Editing a nanobody against dTTP/UTP pyrophosphatase

The target was dTTP/UTP pyrophosphatase from Bacteroidota: MTSNPNSLFNPLPTFPKLLLASKSPRRHQLLRDSGFDFELVEIDADENYPADLTPEEICTFLAEHKSQHHQSPIQEKILVTADTIVFINNRVLNKPANAQEAAEMLTALSNQTHTVYTGVCLRNDNQTHTFYDKTEVTFHPLTAAEIQHYIENFAPYDKAGSYGVQDWMGYIGVKGIQGCFYNVMGFPIAKFYRELTAFCQNQQSRKT

The starting nanobody, numbered sequentially along its chain, was: EVQLVESGGGLVQAGGSLRLSCVASGIDIEFDNLAWYRQPPGNERDWVATIGDDDPGYADSVKGRFTVSRDNAKNTLYLQMNSLEPEDTATYYCWDITHLIWGQGTLVTVSS

A model of the two together, with the target as the first chain:
Amino acid sequence: MTSNPNSLFNPLPTFPKLLLASKSPRRHQLLRDSGFDFELVEIDADENYPADLTPEEICTFLAEHKSQHHQSPIQEKILVTADTIVFINNRVLNKPANAQEAAEMLTALSNQTHTVYTGVCLRNDNQTHTFYDKTEVTFHPLTAAEIQHYIENFAPYDKAGSYGVQDWMGYIGVKGIQGCFYNVMGFPIAKFYRELTAFCQNQQSRKT
Amino acid sequence: EVQLVESGGGLVQAGGSLRLSCVASGIDIEFDNLAWYRQPPGNERDWVATIGDDDPGYADSVKGRFTVSRDNAKNTLYLQMNSLEPEDTATYYCWDITHLIWGQGTLVTVSS
């Protein structure tokens, strides 16, 4: 990040450069706009997880699983991996395979409160730290016409739970949110900032 | 002055290939959810492909034949269309879902 000569104050801590292992443009945008210095790395990890995990355990397991698939040296950087799940009625809503599944998921979310969990794993050569955040999202009742309109025009097939909070469904369908809005977009940026700060401080203490 | 401009359409024989381009101006599409739709003559506009947060998605009728991609340096969305069939004849539109902007379309005609 280049300094802004017109800025009178820069309250941001100095963090090491991050290695972001995510294809999500929303995560890229959130980190960039929050002033983090990062470069992208690719990781090819399956999304399998053990049976009978809680939602918190699923998202943290998957974030750690992704992290373990990065085999290049990290050196003086921090590897960041993440995984976001949508949870309602004791089940995880994955990406829909087709329009019928998308409609079923949106019907299940309609007039209900569901929870979005994101697990985040921070790793360097010395330590691994994993945390999660959760946000409750409540929908207004959705009509069949609204659901059909969304699926036909916004093609939500790449989204867990068949919706994005940052698009039309979020504009007209979300009644309220308890927790971090950006966690619903796919990354809990406020908690990440705090956990990263602590991670860097713990690393410094271990070196003394 | 915000616009999406499609190009690359034309007449092609069945089994042929075309690559459509959609160049954005006045906005940056780097983080946008983007899609291709098509409107066959006398029919409604149908979804073709989406590229956004994850791996691209495709309509069943085009899976394995069409590939969507983007080039952020050129601010451009692409649709590579292979093994074209007469049923692929349509006006193809790019759609920026994030900014709610349609292109004006490019005609693809596949002759038998």

All structures and binding effects were computed, not measured, and may be mistaken.

When the binder was edited from aspartate 55 to asparagine, predicted binding went down. In CDR2, Asp55 had formed a salt bridge with the target's Lys23, and the variant could not be placed reliably. Asparagine is similar in size but neutral, which suggested that the charge mattered. The starting design remained the reference.

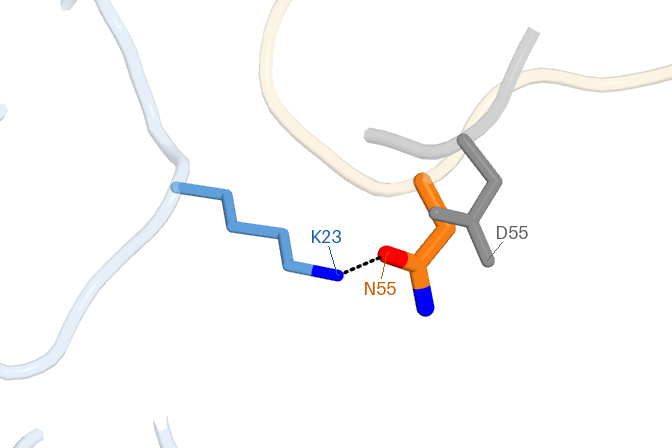
Aspartate 55 to asparagine near target Lys23, with the old side chain gray, the new one orange and target residues blue. Each close-up shows one of several predicted models, with close polar atoms joined by dashes; a bond that most other predictions lack is treated as absent in the text.

With aspartate 53 to tryptophan, the modelled interaction suffered. This CDR2 aspartate had made salt bridges to target Arg26 and Lys159 and a backbone hydrogen bond to Asp158, despite their like charges. No dependable binding geometry emerged, so either lost charge or added bulk could have been responsible.

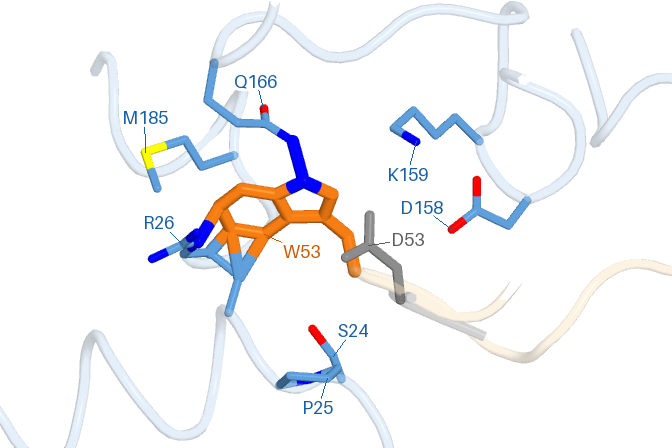
Aspartate 53 to tryptophan near target Arg26, Asp158 and Lys159.

According to the model, phenylalanine 31 to histidine decreased binding. The CDR1 phenyl ring had rested against target Pro25, His28, Gln29 and Arg32. A more polar ring may have suited that helix less well, although the variant's placement was uncertain.

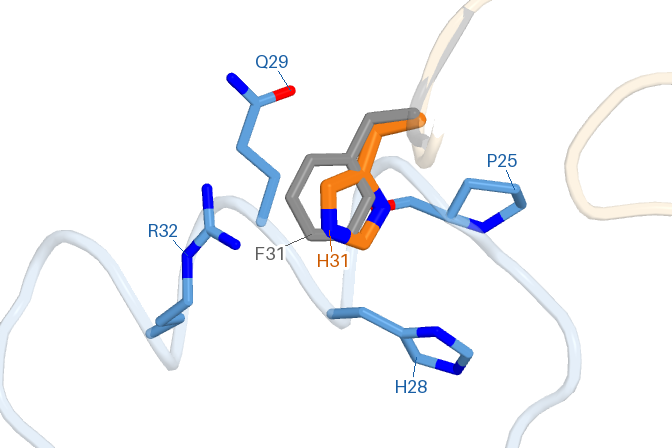
Phenylalanine 31 to histidine, overlaid on the earlier design's pose, near target Pro25, His28, Gln29 and Arg32.

The phenylalanine 31 to aspartate design was also predicted to bind worse. A carboxylate might have paired with target Arg32, but no trustworthy structure showed this, and a charge may have been costly where the ring had lain.

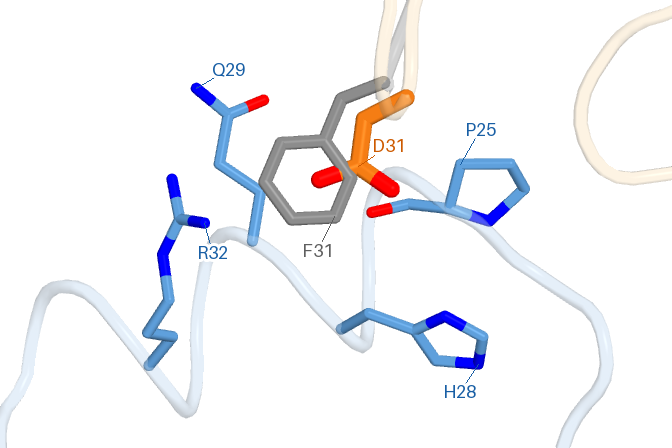
Phenylalanine 31 to aspartate, overlaid on the earlier design's pose, near target Pro25, His28, Gln29 and Arg32.

When glycine 57 to lysine was applied, predicted binding rose sharply. The CDR2 glycine had made no lasting contact, whereas lysine lay against target Tyr157 and Asp158. No salt bridge appeared, so the gain plausibly came from the surface covered by the long side chain. This design became the reference.

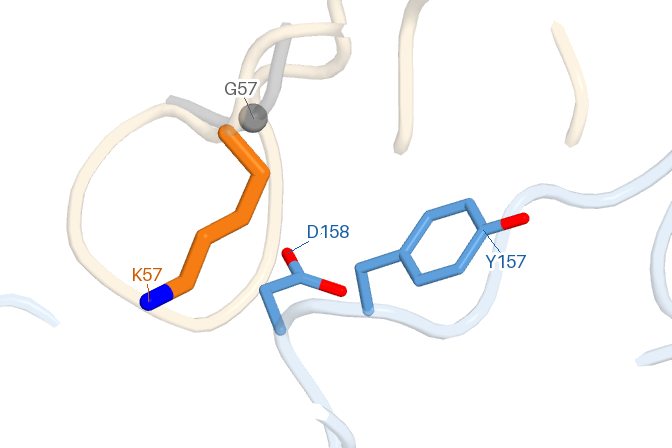
Glycine 57 to lysine near target Tyr157 and Asp158.

With phenylalanine 31 to tyrosine, the computed interaction was essentially unaffected. Tyrosine kept the contacts with target Pro25, His28 and Gln29, along with the reference's backbone hydrogen bond to Arg26. At Arg32 it traded packing for a hydrogen bond, apparently an even exchange, and the edit was not kept.

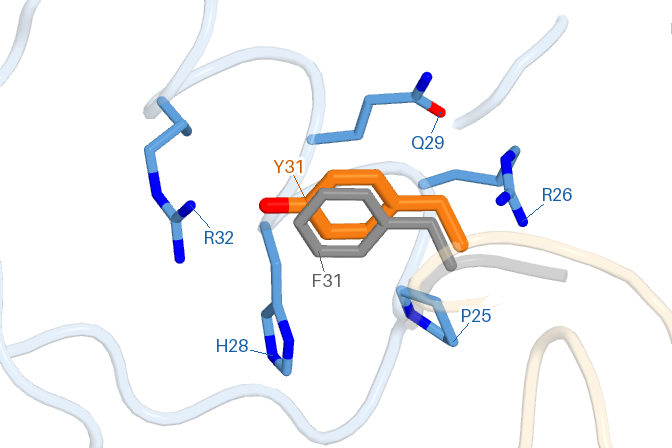
Phenylalanine 31 to tyrosine near target Pro25, Arg26, His28, Gln29 and Arg32.

In the model, aspartate 54 to valine greatly decreased binding. Asp54 of CDR2 had both leaned on target Lys95 and paired with its charge. Valine cannot form that pair, a likely cause of the loss, though the variant's contacts could not be established.

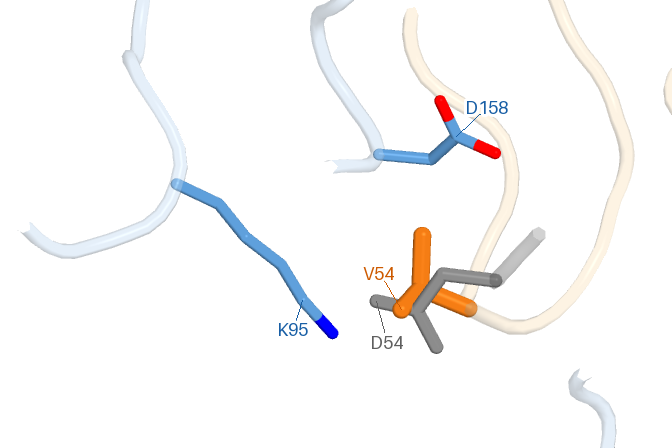
Aspartate 54 to valine near target Lys95 and Asp158.

The design combining asparagine 33 to aspartate with threonine 50 to valine was predicted to bind better. In CDR1, Asn33 had only grazed target Arg26, Lys159 and Gln166, while Asp33 formed salt bridges with the first two but lay near the acidic Asp158 and Asp167. In CDR2, Thr50 had skimmed target Ala155 and Asp158, while Val50 settled against Ala155. The binder's Gly52 also gained a backbone hydrogen bond to target Asp158, and its Asp54 came near the like charge of target Glu47. This comparison could not divide the credit, and both edits entered the reference.

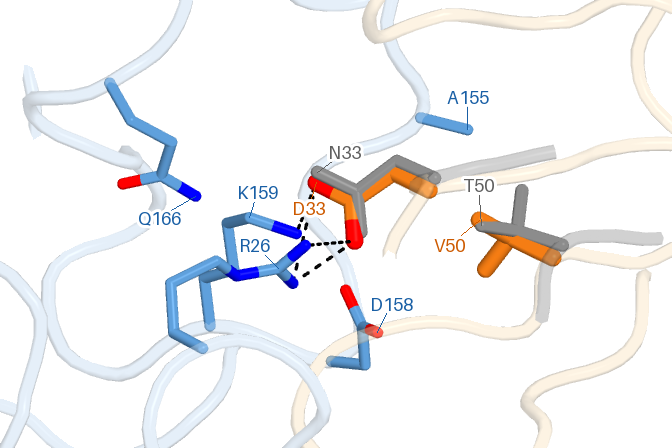
Asparagine 33 to aspartate and threonine 50 to valine near target Arg26, Ala155, Asp158 and Lys159.

When aspartate 33 to asparagine was applied, predicted binding stayed about flat. The salt bridges to target Arg26 and Lys159 faded to slight contacts, but the repulsion from Asp158 and Asp167 also went, and the effects may have cancelled. This pointed to the binder's Val50 as the source of the preceding gain. The reference kept Asp33.

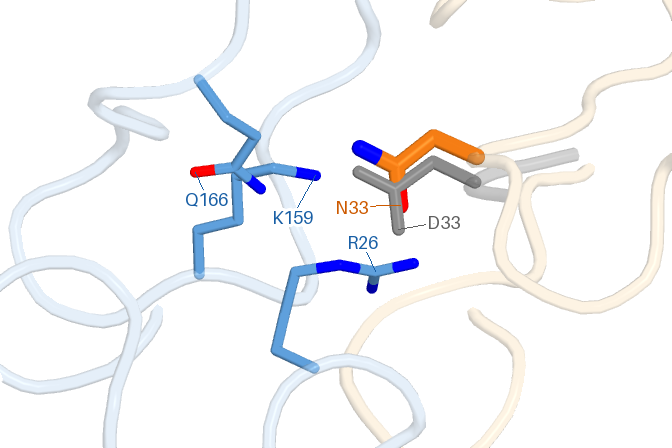
Aspartate 33 to asparagine near target Arg26, Lys159 and Gln166.

With glycine 52 to tyrosine, the modelled interaction suffered badly. The backbone of this CDR2 glycine had hydrogen bonded to target Asp158, and the variant found no convincing fit. Such a close approach probably left no room for a ring.

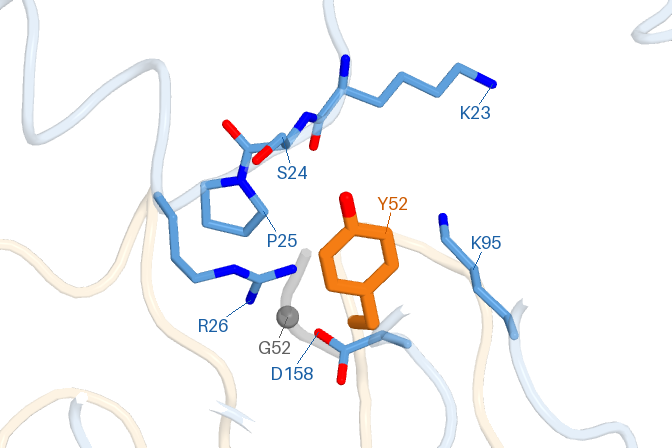
Glycine 52 to tyrosine near target Lys23, Arg26, Lys95 and Asp158.

According to the model, phenylalanine 31 to isoleucine left binding about the same. Isoleucine retained contact with target Pro25 and Gln29 and the backbone bond to Arg26, but lost His28 and Arg32. The binder's Asp33 gained a hydrogen bond to target Gln166, perhaps compensating. The reference was unchanged.

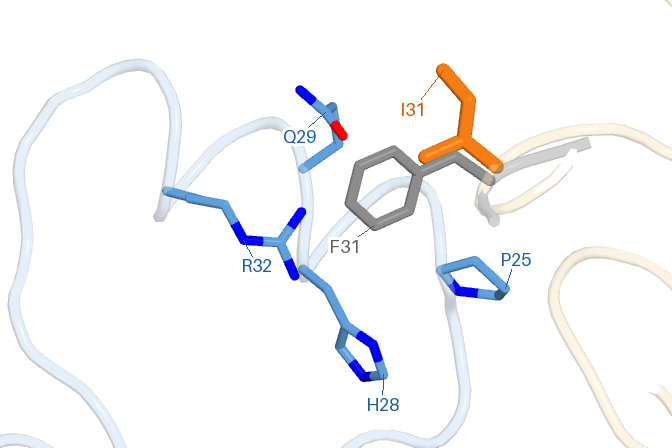
Phenylalanine 31 to isoleucine near target Pro25, His28, Gln29 and Arg32.

The phenylalanine 31 to serine design was expected to bind about equally, and was not kept. Serine gave up most of the old contacts, touching and hydrogen bonding only to target Gln29. The ring therefore seemed dispensable here. The contacts did not explain why histidine and aspartate had fared worse, though those edits were made in the starting design.

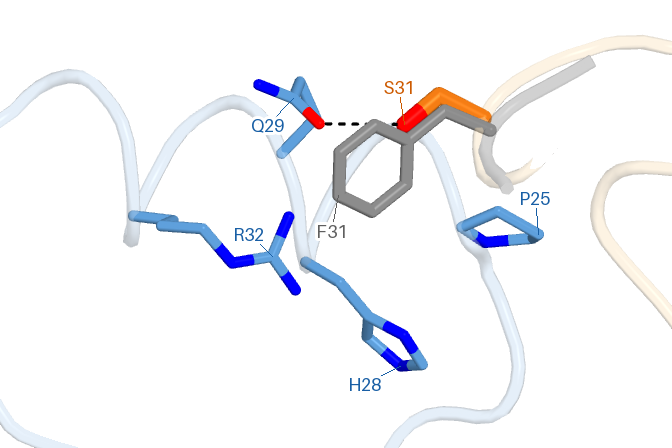
Phenylalanine 31 to serine near target Pro25, His28, Gln29 and Arg32.

When aspartate 53 to phenylalanine was applied, predicted binding fell steeply. The ring lay against target Ser24, Arg26 and Gly186, and the backbone bond to Asp158 survived, but the salt bridges to Arg26 and Lys159 were gone. Consistent with the tryptophan result, aromatic bulk seemed a poor substitute for charge.

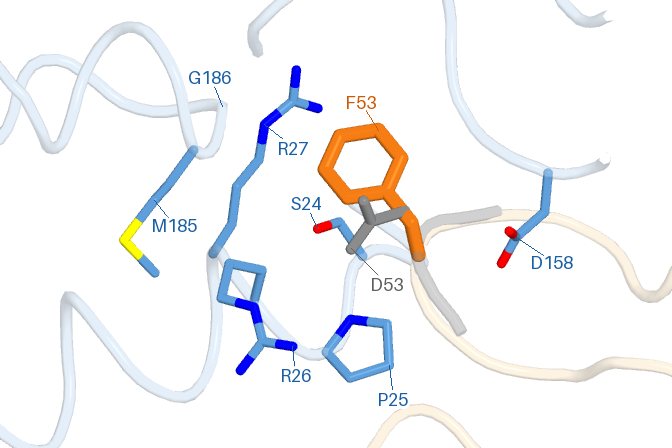
Aspartate 53 to phenylalanine near target Ser24, Arg26, Asp158 and Gly186.

With aspartate 54 to lysine and leucine 100 to proline together, the computed interaction suffered heavily. Lys54 formed a salt bridge with target Glu47 and still touched Lys95, but now faced like charges there and at Lys66. In CDR3, proline lost the leucine's hold on target Phe154. The binder's Asp53 also lost its bridge to target Lys159. Either edit could have done the damage.

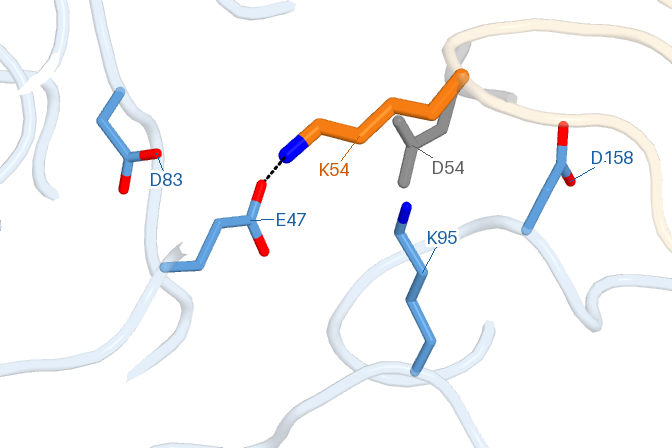
Aspartate 54 to lysine near target Glu47, Asp83, Lys95 and Asp158.

In the model, aspartate 33 to proline decreased binding. The bridges to target Arg26 and Lys159 dwindled to a faint contact with Lys159, and the binder's Asp53 came near the like charge of target Asp158. Since asparagine had shed the same bridges harmlessly, proline's constraint on the backbone or its lack of polar groups was a likelier cause.

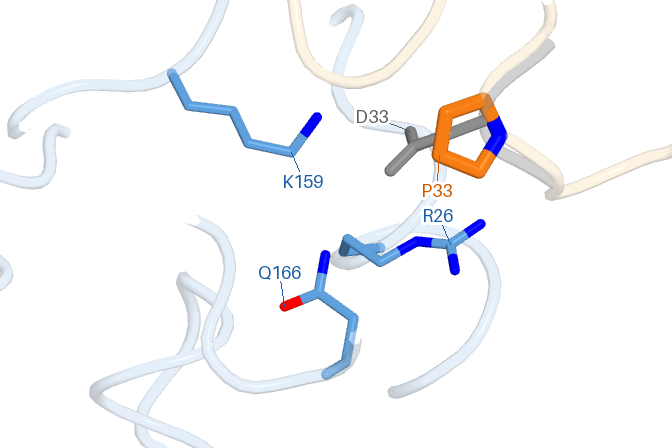
Aspartate 33 to proline near target Arg26, Lys159 and Gln166.

The aspartate 32 to serine design was predicted to bind better, and became the reference. This CDR1 aspartate had merely brushed target Arg26, and serine met Pro25 and Arg26 just as lightly. These contacts did not account for the gain.

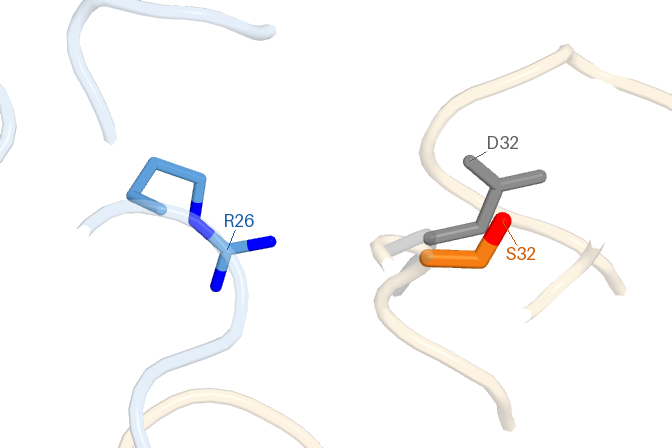
Aspartate 32 to serine near target Arg26.

When valine 50 to threonine was applied, predicted binding went down. Firm contact with target Ala155 gave way to glancing contacts with Ala155 and Asp158. The binder also lost the hydrogen bond from Gly52 to target Asp158 and the contact of Phe31 with target Pro25. Threonine has a hydroxyl in place of one valine methyl, so the site appeared to prefer a nonpolar group.

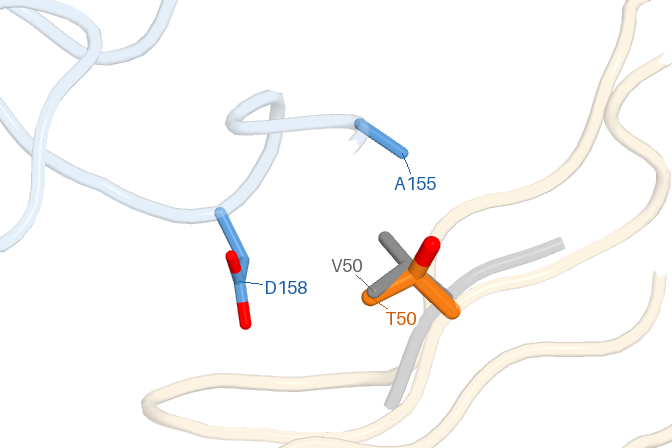
Valine 50 to threonine near target Ala155 and Asp158.

The best design overall carried Ser32, Asp33, Val50 and Lys57, and was predicted to bind far better than the start, with a confidently modelled interface: EVQLVESGGGLVQAGGSLRLSCVASGIDIEFSDLAWYRQPPGNERDWVAVIGDDDPKYADSVKGRFTVSRDNAKNTLYLQMNSLEPEDTATYYCWDITHLIWGQGTLVTVSS

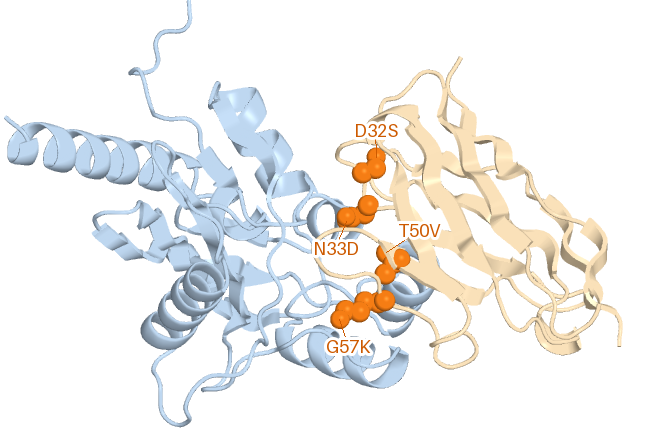
The final complex, with the target pale blue, the binder pale orange and side chains that differ from the start as orange spheres.

The predictions favored a binder with an acidic CDR2 facing the target's basic residues: Asp53 against Arg26 and Lys159, Asp54 against Lys95, and Asp55 against Lys23. Around these they favored glycine at binder position 52, a nonpolar valine at 50 against target Ala155, and a long lysine at 57 along target Tyr157 and Asp158. In CDR1, serine was preferred to aspartate at 32, and aspartate and asparagine served about equally at 33. Position 31 accepted phenylalanine, tyrosine, isoleucine or serine in the later designs.

The rest of the modelled interface was never tested in isolation. It set binder Glu30 against target Arg32, Tyr37 against Glu152 and Asn153, Trp47 against Ala155 and Tyr157, Trp95 against Asn153, and Ile97 and Leu100 against Phe154. The predictions argued against removing any of the acidic side chains at binder positions 53 to 55, and against a bulky ring at 52, threonine at 50, proline at 33 and, at least in the starting design, histidine or aspartate at 31.